Binding a Rhizobium/Agrobacterium DUF6894 protein with an antibody Fv

A glutamate flanked by two aspartates marks an acidic loop on the target, a DUF6894 domain-containing protein from the Rhizobium/Agrobacterium group. All structures and binding changes here are computed, not measured.

Target: MEHYFFDLHFGDERVVDEDGVDHFDEGSALYYGQRIADRIGRDTDYRSLKVHVRALDGSVLAIVAASSGRAGEQMALIGR

Starting Fv: VH: EVQLVESGGGLVQPGGSLRLSCAASGFTGNVRQFHWVRQAPGKGLEWVAYIDLYWNEIYYADSVKGRFTISADTSKNTAYLQMNSLRAEDTAVYYCARLYLVLKREDFKLEYENYWGQGTLVTVSS VL: DIQMTQSPSSLSASVGDRVTITCRASQSIGSRLAWYQQKPGKAPKLLIYSASNLQSGVPSRFSGSRSGTDFTLTISSLQPEDFATYYCQQYSFYPLTFGQGTKVEIK

This is the structural model for those sequences.
Amino acid sequence: MEHYFFDLHFGDERVVDEDGVDHFDEGSALYYGQRIADRIGRDTDYRSLKVHVRALDGSVLAIVAASSGRAGEQMALIGR
Amino acid sequence: EVQLVESGGGLVQPGGSLRLSCAASGFTGNVRQFHWVRQAPGKGLEWVAYIDLYWNEIYYADSVKGRFTISADTSKNTAYLQMNSLRAEDTAVYYCARLYLVLKREDFKLEYENYWGQGTLVTVSS
Amino acid sequence: DIQMTQSPSSLSASVGDRVTITCRASQSIGSRLAWYQQKPGKAPKLLIYSASNLQSGVPSRFSGSRSGTDFTLTISSLQPEDFATYYCQQYSFYPLTFGQGTKVEIK
């Protein structure tokens, strides 16, 4: 179990994930990040949303976007 | 209990300086971002300044650029507003606020969280 | 900068009246608009966020709606504690900007 953070970026705004959530591994965290991006990105106000998946040490492991028009790229991020 | 407490207001002559403080307590996460919002007597709300210590971003209203400086000290959970070259039109109650979006994980909804202090009065008068 | 044009600037109403306050953004802000209530000597209190979402603890007689860049706050049945000044605020872009305010007074 490792602790991961999911920061949201859109337009000039950012939403920092202060609490984070435990995931078994990086693959689980990336899948969760993609779910956030897809769910929030359904709203037209947030189509530009990017989710920064961040490790406990502050490093950004991946940046994911909503899967519309990007299904292949999304699967590659999850497939780890 | 979550609190924001402003201090440092008072009477000052035009051209003078004043430093406001905003002490944050009772928050469970890191206190990274602060707003200053002012309200002249009998007037509406005017956003003044914002700092985000995580992204190292600072924004000012045009009415105060070059005269006011926002800063913060994470070790004290305290924000500051240094006000220089004060003018009569800067007379207002100054509120410290934390205004930010939060992701609700239960339903993946963004919510706008909102915390305000009680305000501190700044009077700029001869 | 995004200007928020709020109307009316004041209104008089009786307890039980339906009250409607409007706010127009000078450009698209999506649904990132908040409504505040402020009583004399107090800090603003959040009522509505994201144009239509009721803040926890706020009575259900308050509601918000959006049509393009036009936003509406409605109080379905005005209560004595609702006599206050109301502000809209956009939070889509810096600088954050407020409407001019609407004072709701007893008739």

Numbering is sequential along each chain. H: and L: mark the binder's heavy and light chains, and target residues have no prefix. The glutamate is E18. At the start, CDR-H1 and CDR-H2 meet the stretch from R14 to E18, CDR-H3 covers strand residues L8 and F10 and the helix bearing Y32, I36 and R39, and the light chain holds D45 and Y46. Each mutant is compared with the parent, the best design so far.

The H:D107H mutant is predicted to engage the target about as strongly as the parent, which stays. Both aspartate and histidine only graze R39, so this CDR-H3 side chain seems to matter little, although H:R105 loses its hydrogen bond to Y32.

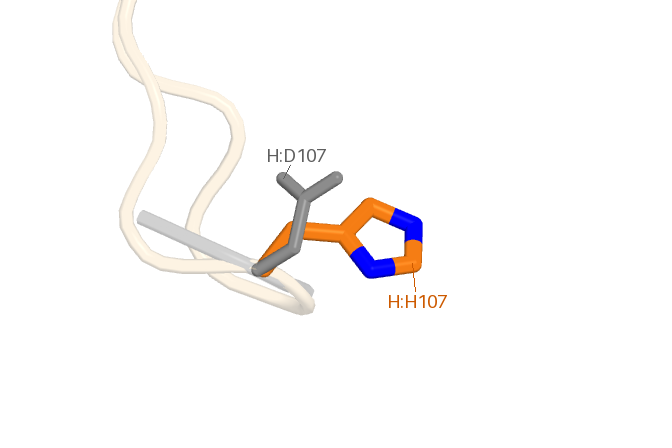
H:D107H, with the old side chain gray and the new one orange; target residues, blue in these close-ups, are too distant to be drawn here. Throughout, dashed lines are the polar contacts of just the one model drawn; the text goes by what most predictions agree on, which may be fewer bonds.

H:W55Y yields a binder expected to grip more firmly, and it becomes the parent. In CDR-H2, tyrosine keeps the tryptophan's packing on H9, R14 and V16 and adds a hydrogen bond to H9. The smaller, hydroxyl-bearing ring may suit this partly polar strand surface, even as a few contacts elsewhere lapse.

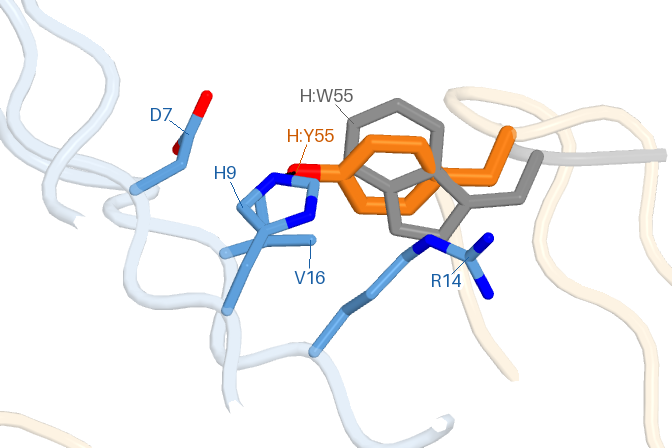
H:W55Y with D7, H9, R14 and V16.

With H:R98H, H:F108E and H:L110V together, predicted binding is far weaker, and all are dropped. No reliable pose emerges. In the parent's CDR-H3, H:R98 pairs with E18, H:F108 lies on Y32, R35, I36 and R39, and H:L110 covers L8, I40 and Y46. Losing a salt bridge, putting charge against I36 and shortening a hydrophobic side chain could each hurt.

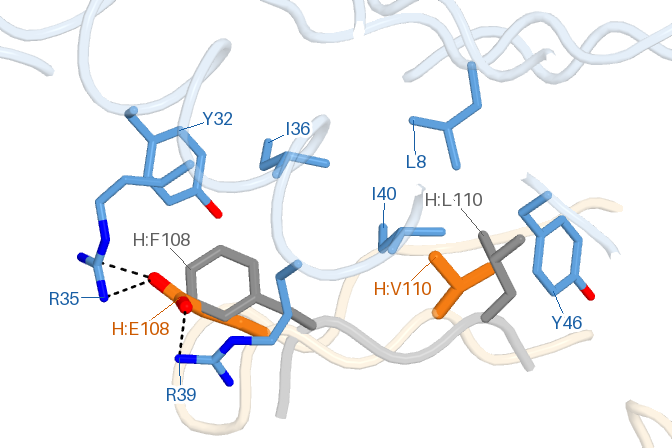
H:F108E and H:L110V with L8, Y32, R35, I36, R39, I40 and Y46.

The H:Y54R mutant is computed to engage less strongly, so the tyrosine stays. This CDR-H2 residue packs on V16 and the target's R54 and hydrogen-bonds to D7 and R54. The mutant cannot be placed with confidence, but one arginine facing another is a plausible problem.

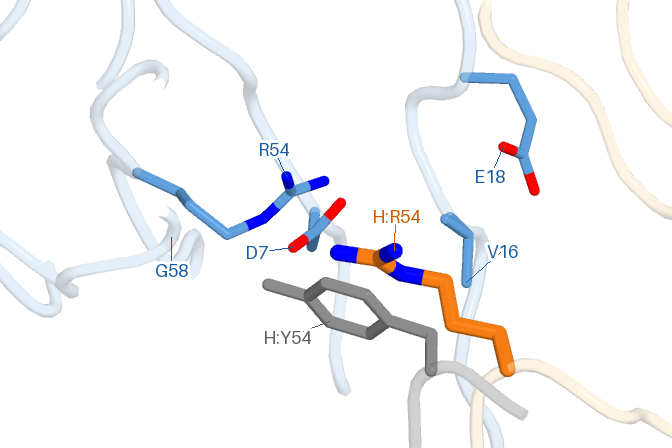
H:Y54R with target residues D7, V16, E18 and R54.

H:R105H gives a much firmer predicted grip and is carried forward. The CDR-H3 arginine forms a salt bridge with D17, touches V21 and hydrogen-bonds to Y32. Histidine hydrogen-bonds to both D17 and Y32 while packing against them, V21 and F6. A compact polar ring apparently fits this partly aromatic niche well enough to outweigh the lost salt bridge.

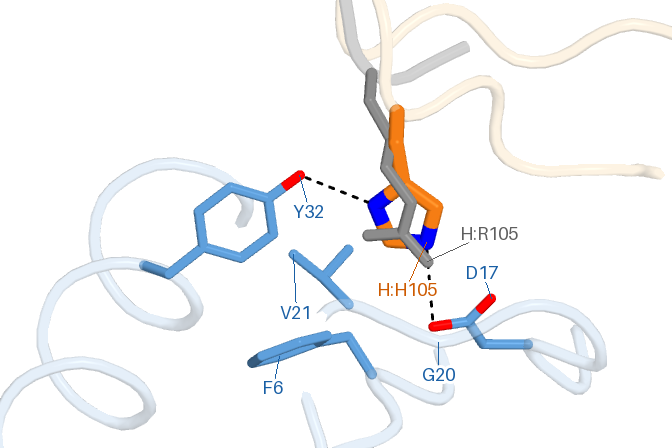
H:R105H with F6, D17, V21 and Y32.

With L:S31R, the binder is predicted to bind less avidly, and the serine is retained. In CDR-L1 it hydrogen-bonds to D45 through both backbone and side chain. Arginine substitutes a salt bridge, while H:L101 and H:L110 lose contact with F10. The short-range hydrogen bonds may seat the Fv better.

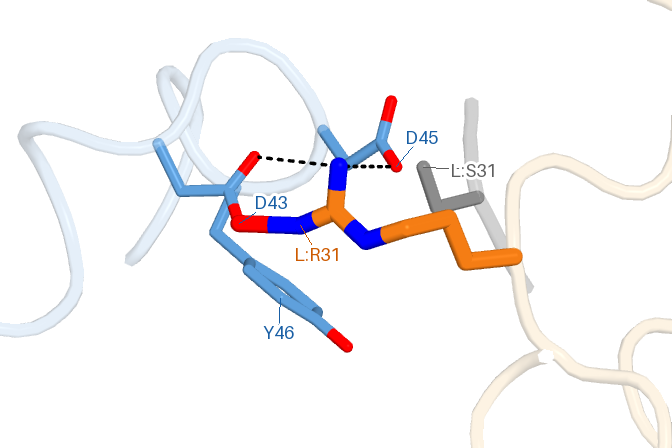
L:S31R with D43, D45 and Y46.

The H:R32E mutant engages far less strongly in the prediction and is discarded. The CDR-H1 arginine only brushes V16 and E18 in this parent, and glutamate makes no lasting contact. So little contact hardly explains the loss; more likely, a negative charge is unwelcome near D17, E18 and D19.

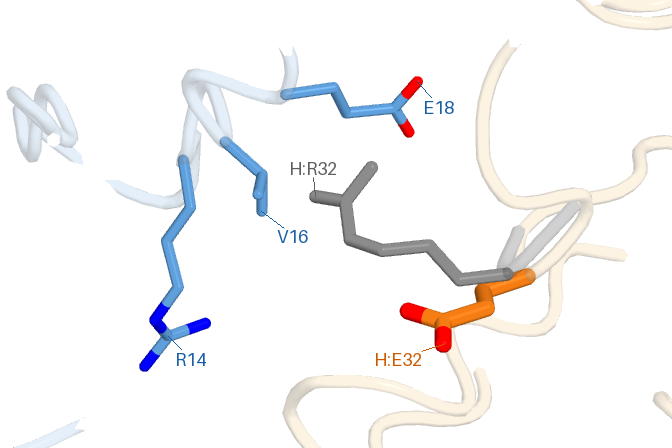
H:R32E with R14, V16 and E18.

H:G29H, H:L101M and H:F108I yield a binder expected to grip more firmly, the new parent. In CDR-H1, where glycine hardly reached E18, histidine packs on it and hydrogen-bonds to its backbone and to D19. Methionine keeps the leucine's contacts with F10 and V15 but not E13. Isoleucine covers the same helix face as phenylalanine and adds I40. H:Y55 lets go of H9, while L:R32 gains a hydrogen bond to Y46. No single change can be credited.

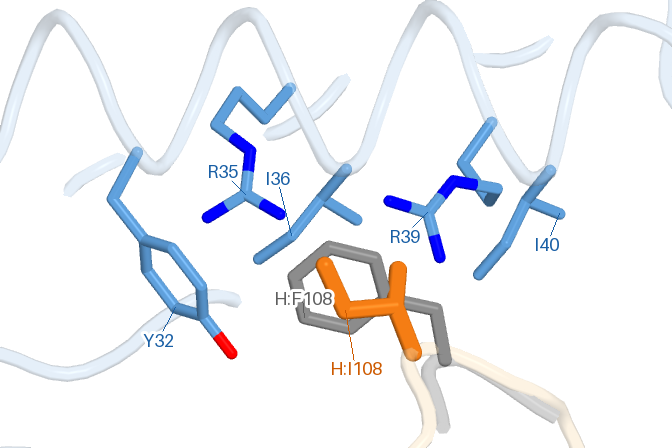
H:F108I with Y32, R35, I36, R39 and I40.

With L:R32N, modelled binding is far less avid, and the parent stands. The CDR-L1 arginine hydrogen-bonds to Y46, whereas asparagine merely skims E13, and L:S31 loses a hydrogen bond to D45 too. Length and positive charge probably both help between E13 and D45.

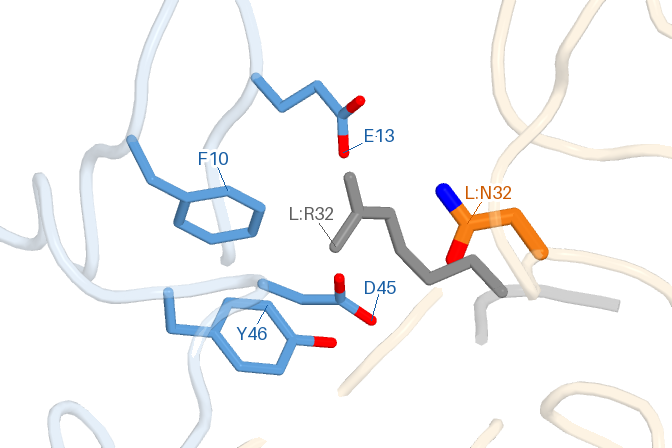
L:R32N with F10, E13, D45 and Y46.

The mutant combining L:G30L, L:Q55E and L:S92R is predicted to engage about as strongly as the parent and is not adopted. Leucine, like glycine, is marginal to D45, and L:55 makes no steady contact either way. In CDR-L3, arginine turns the serine's faint contact with E13 into a salt bridge. The heavy chain gains polar contacts, but H:L103 leaves L8 and L:R32 loses its bond to Y46, so the effects may cancel.

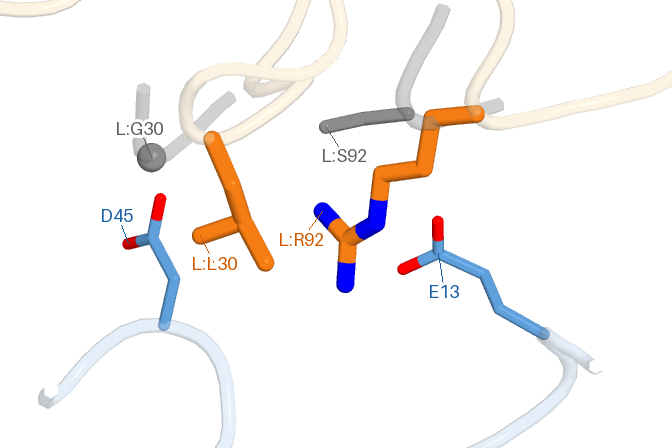
L:S92R and L:G30L with E13 and D45.

H:Y100R with H:L110I gives a firmer computed grip, and both are carried forward. The CDR-H3 tyrosine has no stable partner, but arginine packs on E18, forms a salt bridge with it and hydrogen-bonds to the V16 backbone. Isoleucine retains the leucine's packing on L8, I40 and Y46, though not V15. The arginine looks the likelier contributor, but it is not tested alone.

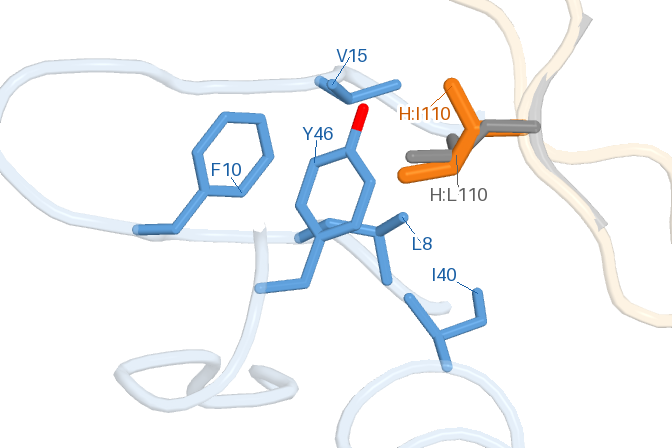
H:L110I with L8, F10, V15, I40 and Y46.

With H:L103V, L:G30R and L:S31L, the binder is expected to bind less avidly, and none is kept. Valine holds L8 but trades the leucine's I36 contact for D17. L:R30 reaches beyond the glycine to pair with E13 and D45, as L:R32 now does. However, L:L31 only packs on D45, without the serine's hydrogen bonds, and framework L:R66 loses its salt bridge there. The new ion pairs apparently fail to cover these losses.

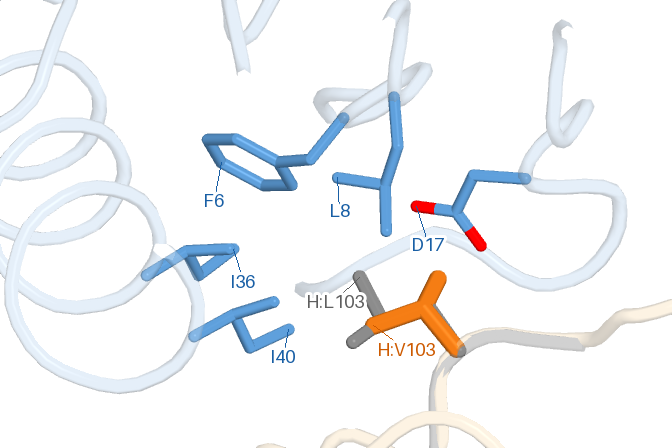
H:L103V with F6, L8, D17, I36 and I40.

The H:Y54R and H:R100N double mutant is predicted to engage less strongly and is set aside. H:Y54 packs on V16 and E18 in this parent and hydrogen-bonds to E18; arginine keeps only V16 and sits near the target's like-charged R54, consistent with the earlier suspicion. Asparagine loses the hold that H:R100 has on V16 and E18, and H:H29 releases D19. Either change could be costly.

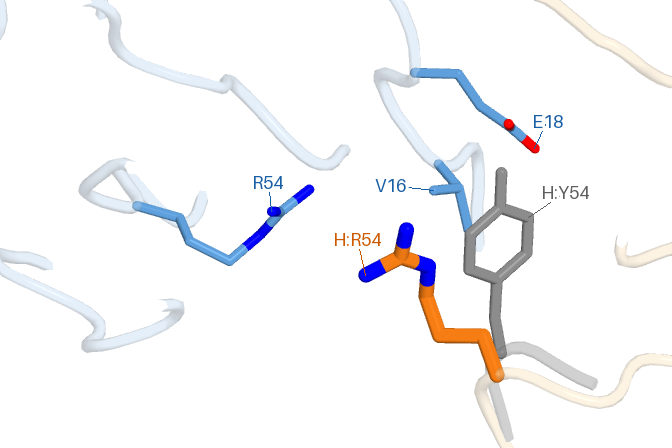
H:Y54R with target residues V16, E18 and R54.

H:E57D with L:F93L leaves the modelled grip about as firm, so the parent remains. The shorter acid in CDR-H2 still forms the salt bridge with R14, and the CDR-L3 leucine gives up only the phenylalanine's glancing contact with E13.

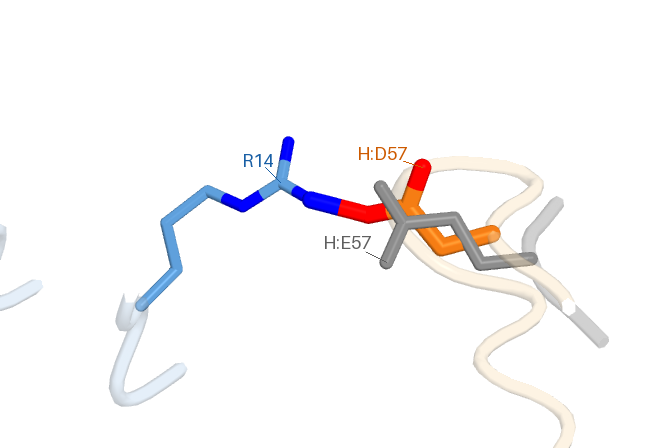
H:E57D with R14.

With H:L103N, predicted binding is less avid, and leucine stays. Asparagine still touches L8 but loses I36, as valine did. This suggests that the position needs a nonpolar side chain long enough to span strand and helix.

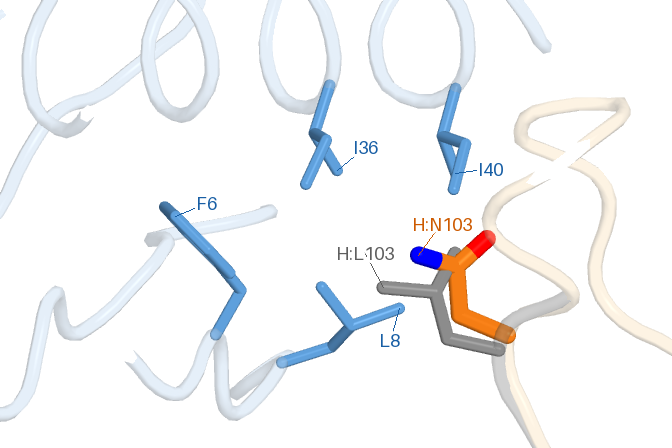
H:L103N with F6, L8, I36 and I40.

The L:G30R mutant is computed to engage about as strongly as the parent and is not taken forward. Arginine packs on D45, which glycine scarcely touches, and L:R32 picks up F10, E13 and Y46, while H:H105 loses packing on Y32. Since this change is neutral alone, the earlier loss with it more likely involves H:L103V or L:S31L.

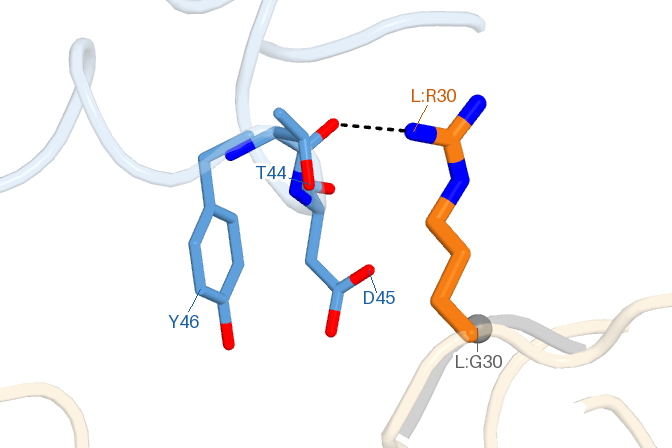
L:G30R with T44, D45 and Y46.

The best design carries H:G29H, H:W55Y, H:Y100R, H:L101M, H:R105H, H:F108I and H:L110I, with the light chain unchanged. It is predicted to bind far better than the start, with a confidently modelled interface.

Final Fv: VH: EVQLVESGGGLVQPGGSLRLSCAASGFTHNVRQFHWVRQAPGKGLEWVAYIDLYYNEIYYADSVKGRFTISADTSKNTAYLQMNSLRAEDTAVYYCARLRMVLKHEDIKIEYENYWGQGTLVTVSS VL: DIQMTQSPSSLSASVGDRVTITCRASQSIGSRLAWYQQKPGKAPKLLIYSASNLQSGVPSRFSGSRSGTDFTLTISSLQPEDFATYYCQQYSFYPLTFGQGTKVEIK

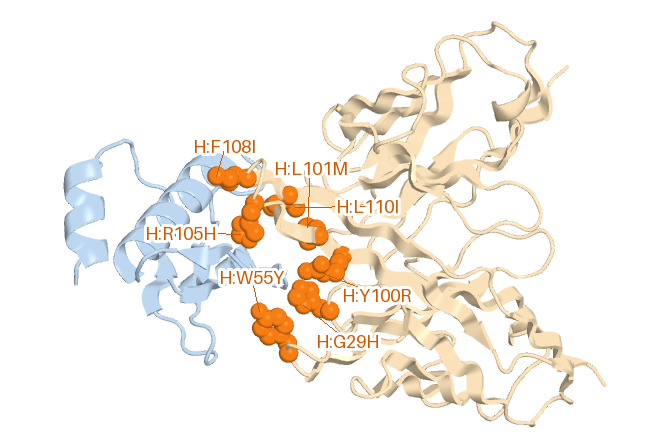
The final complex, with the target pale blue, the binder pale orange and the side chains that differ from the start as orange spheres.

The predictions favor a nonpolar CDR-H3 center ringed by well-placed polar groups. H:101, H:103, H:108 and H:110 cover L8, F10, V15, I36, I40 and Y46 with aliphatic side chains, with leucine preferred at H:103. Histidine suits H:105, between F6, D17 and Y32. The acidic loop favors positive charge and hydrogen-bond donors, supplied by H:H29, H:R32, H:R98 and H:R100. CDR-H2 does well with tyrosines at H:54 and H:55 over V16 and an acid at H:57 for R14. Around D45 and Y46, the models favor keeping L:S31, L:R32 and L:R66.

They argue against an acid at H:32, arginine facing the target's R54, shorter or polar side chains at H:103, bulk at L:31 and asparagine at L:32. Extra light-chain arginines bring no predicted gain in these mutants, even when they form salt bridges.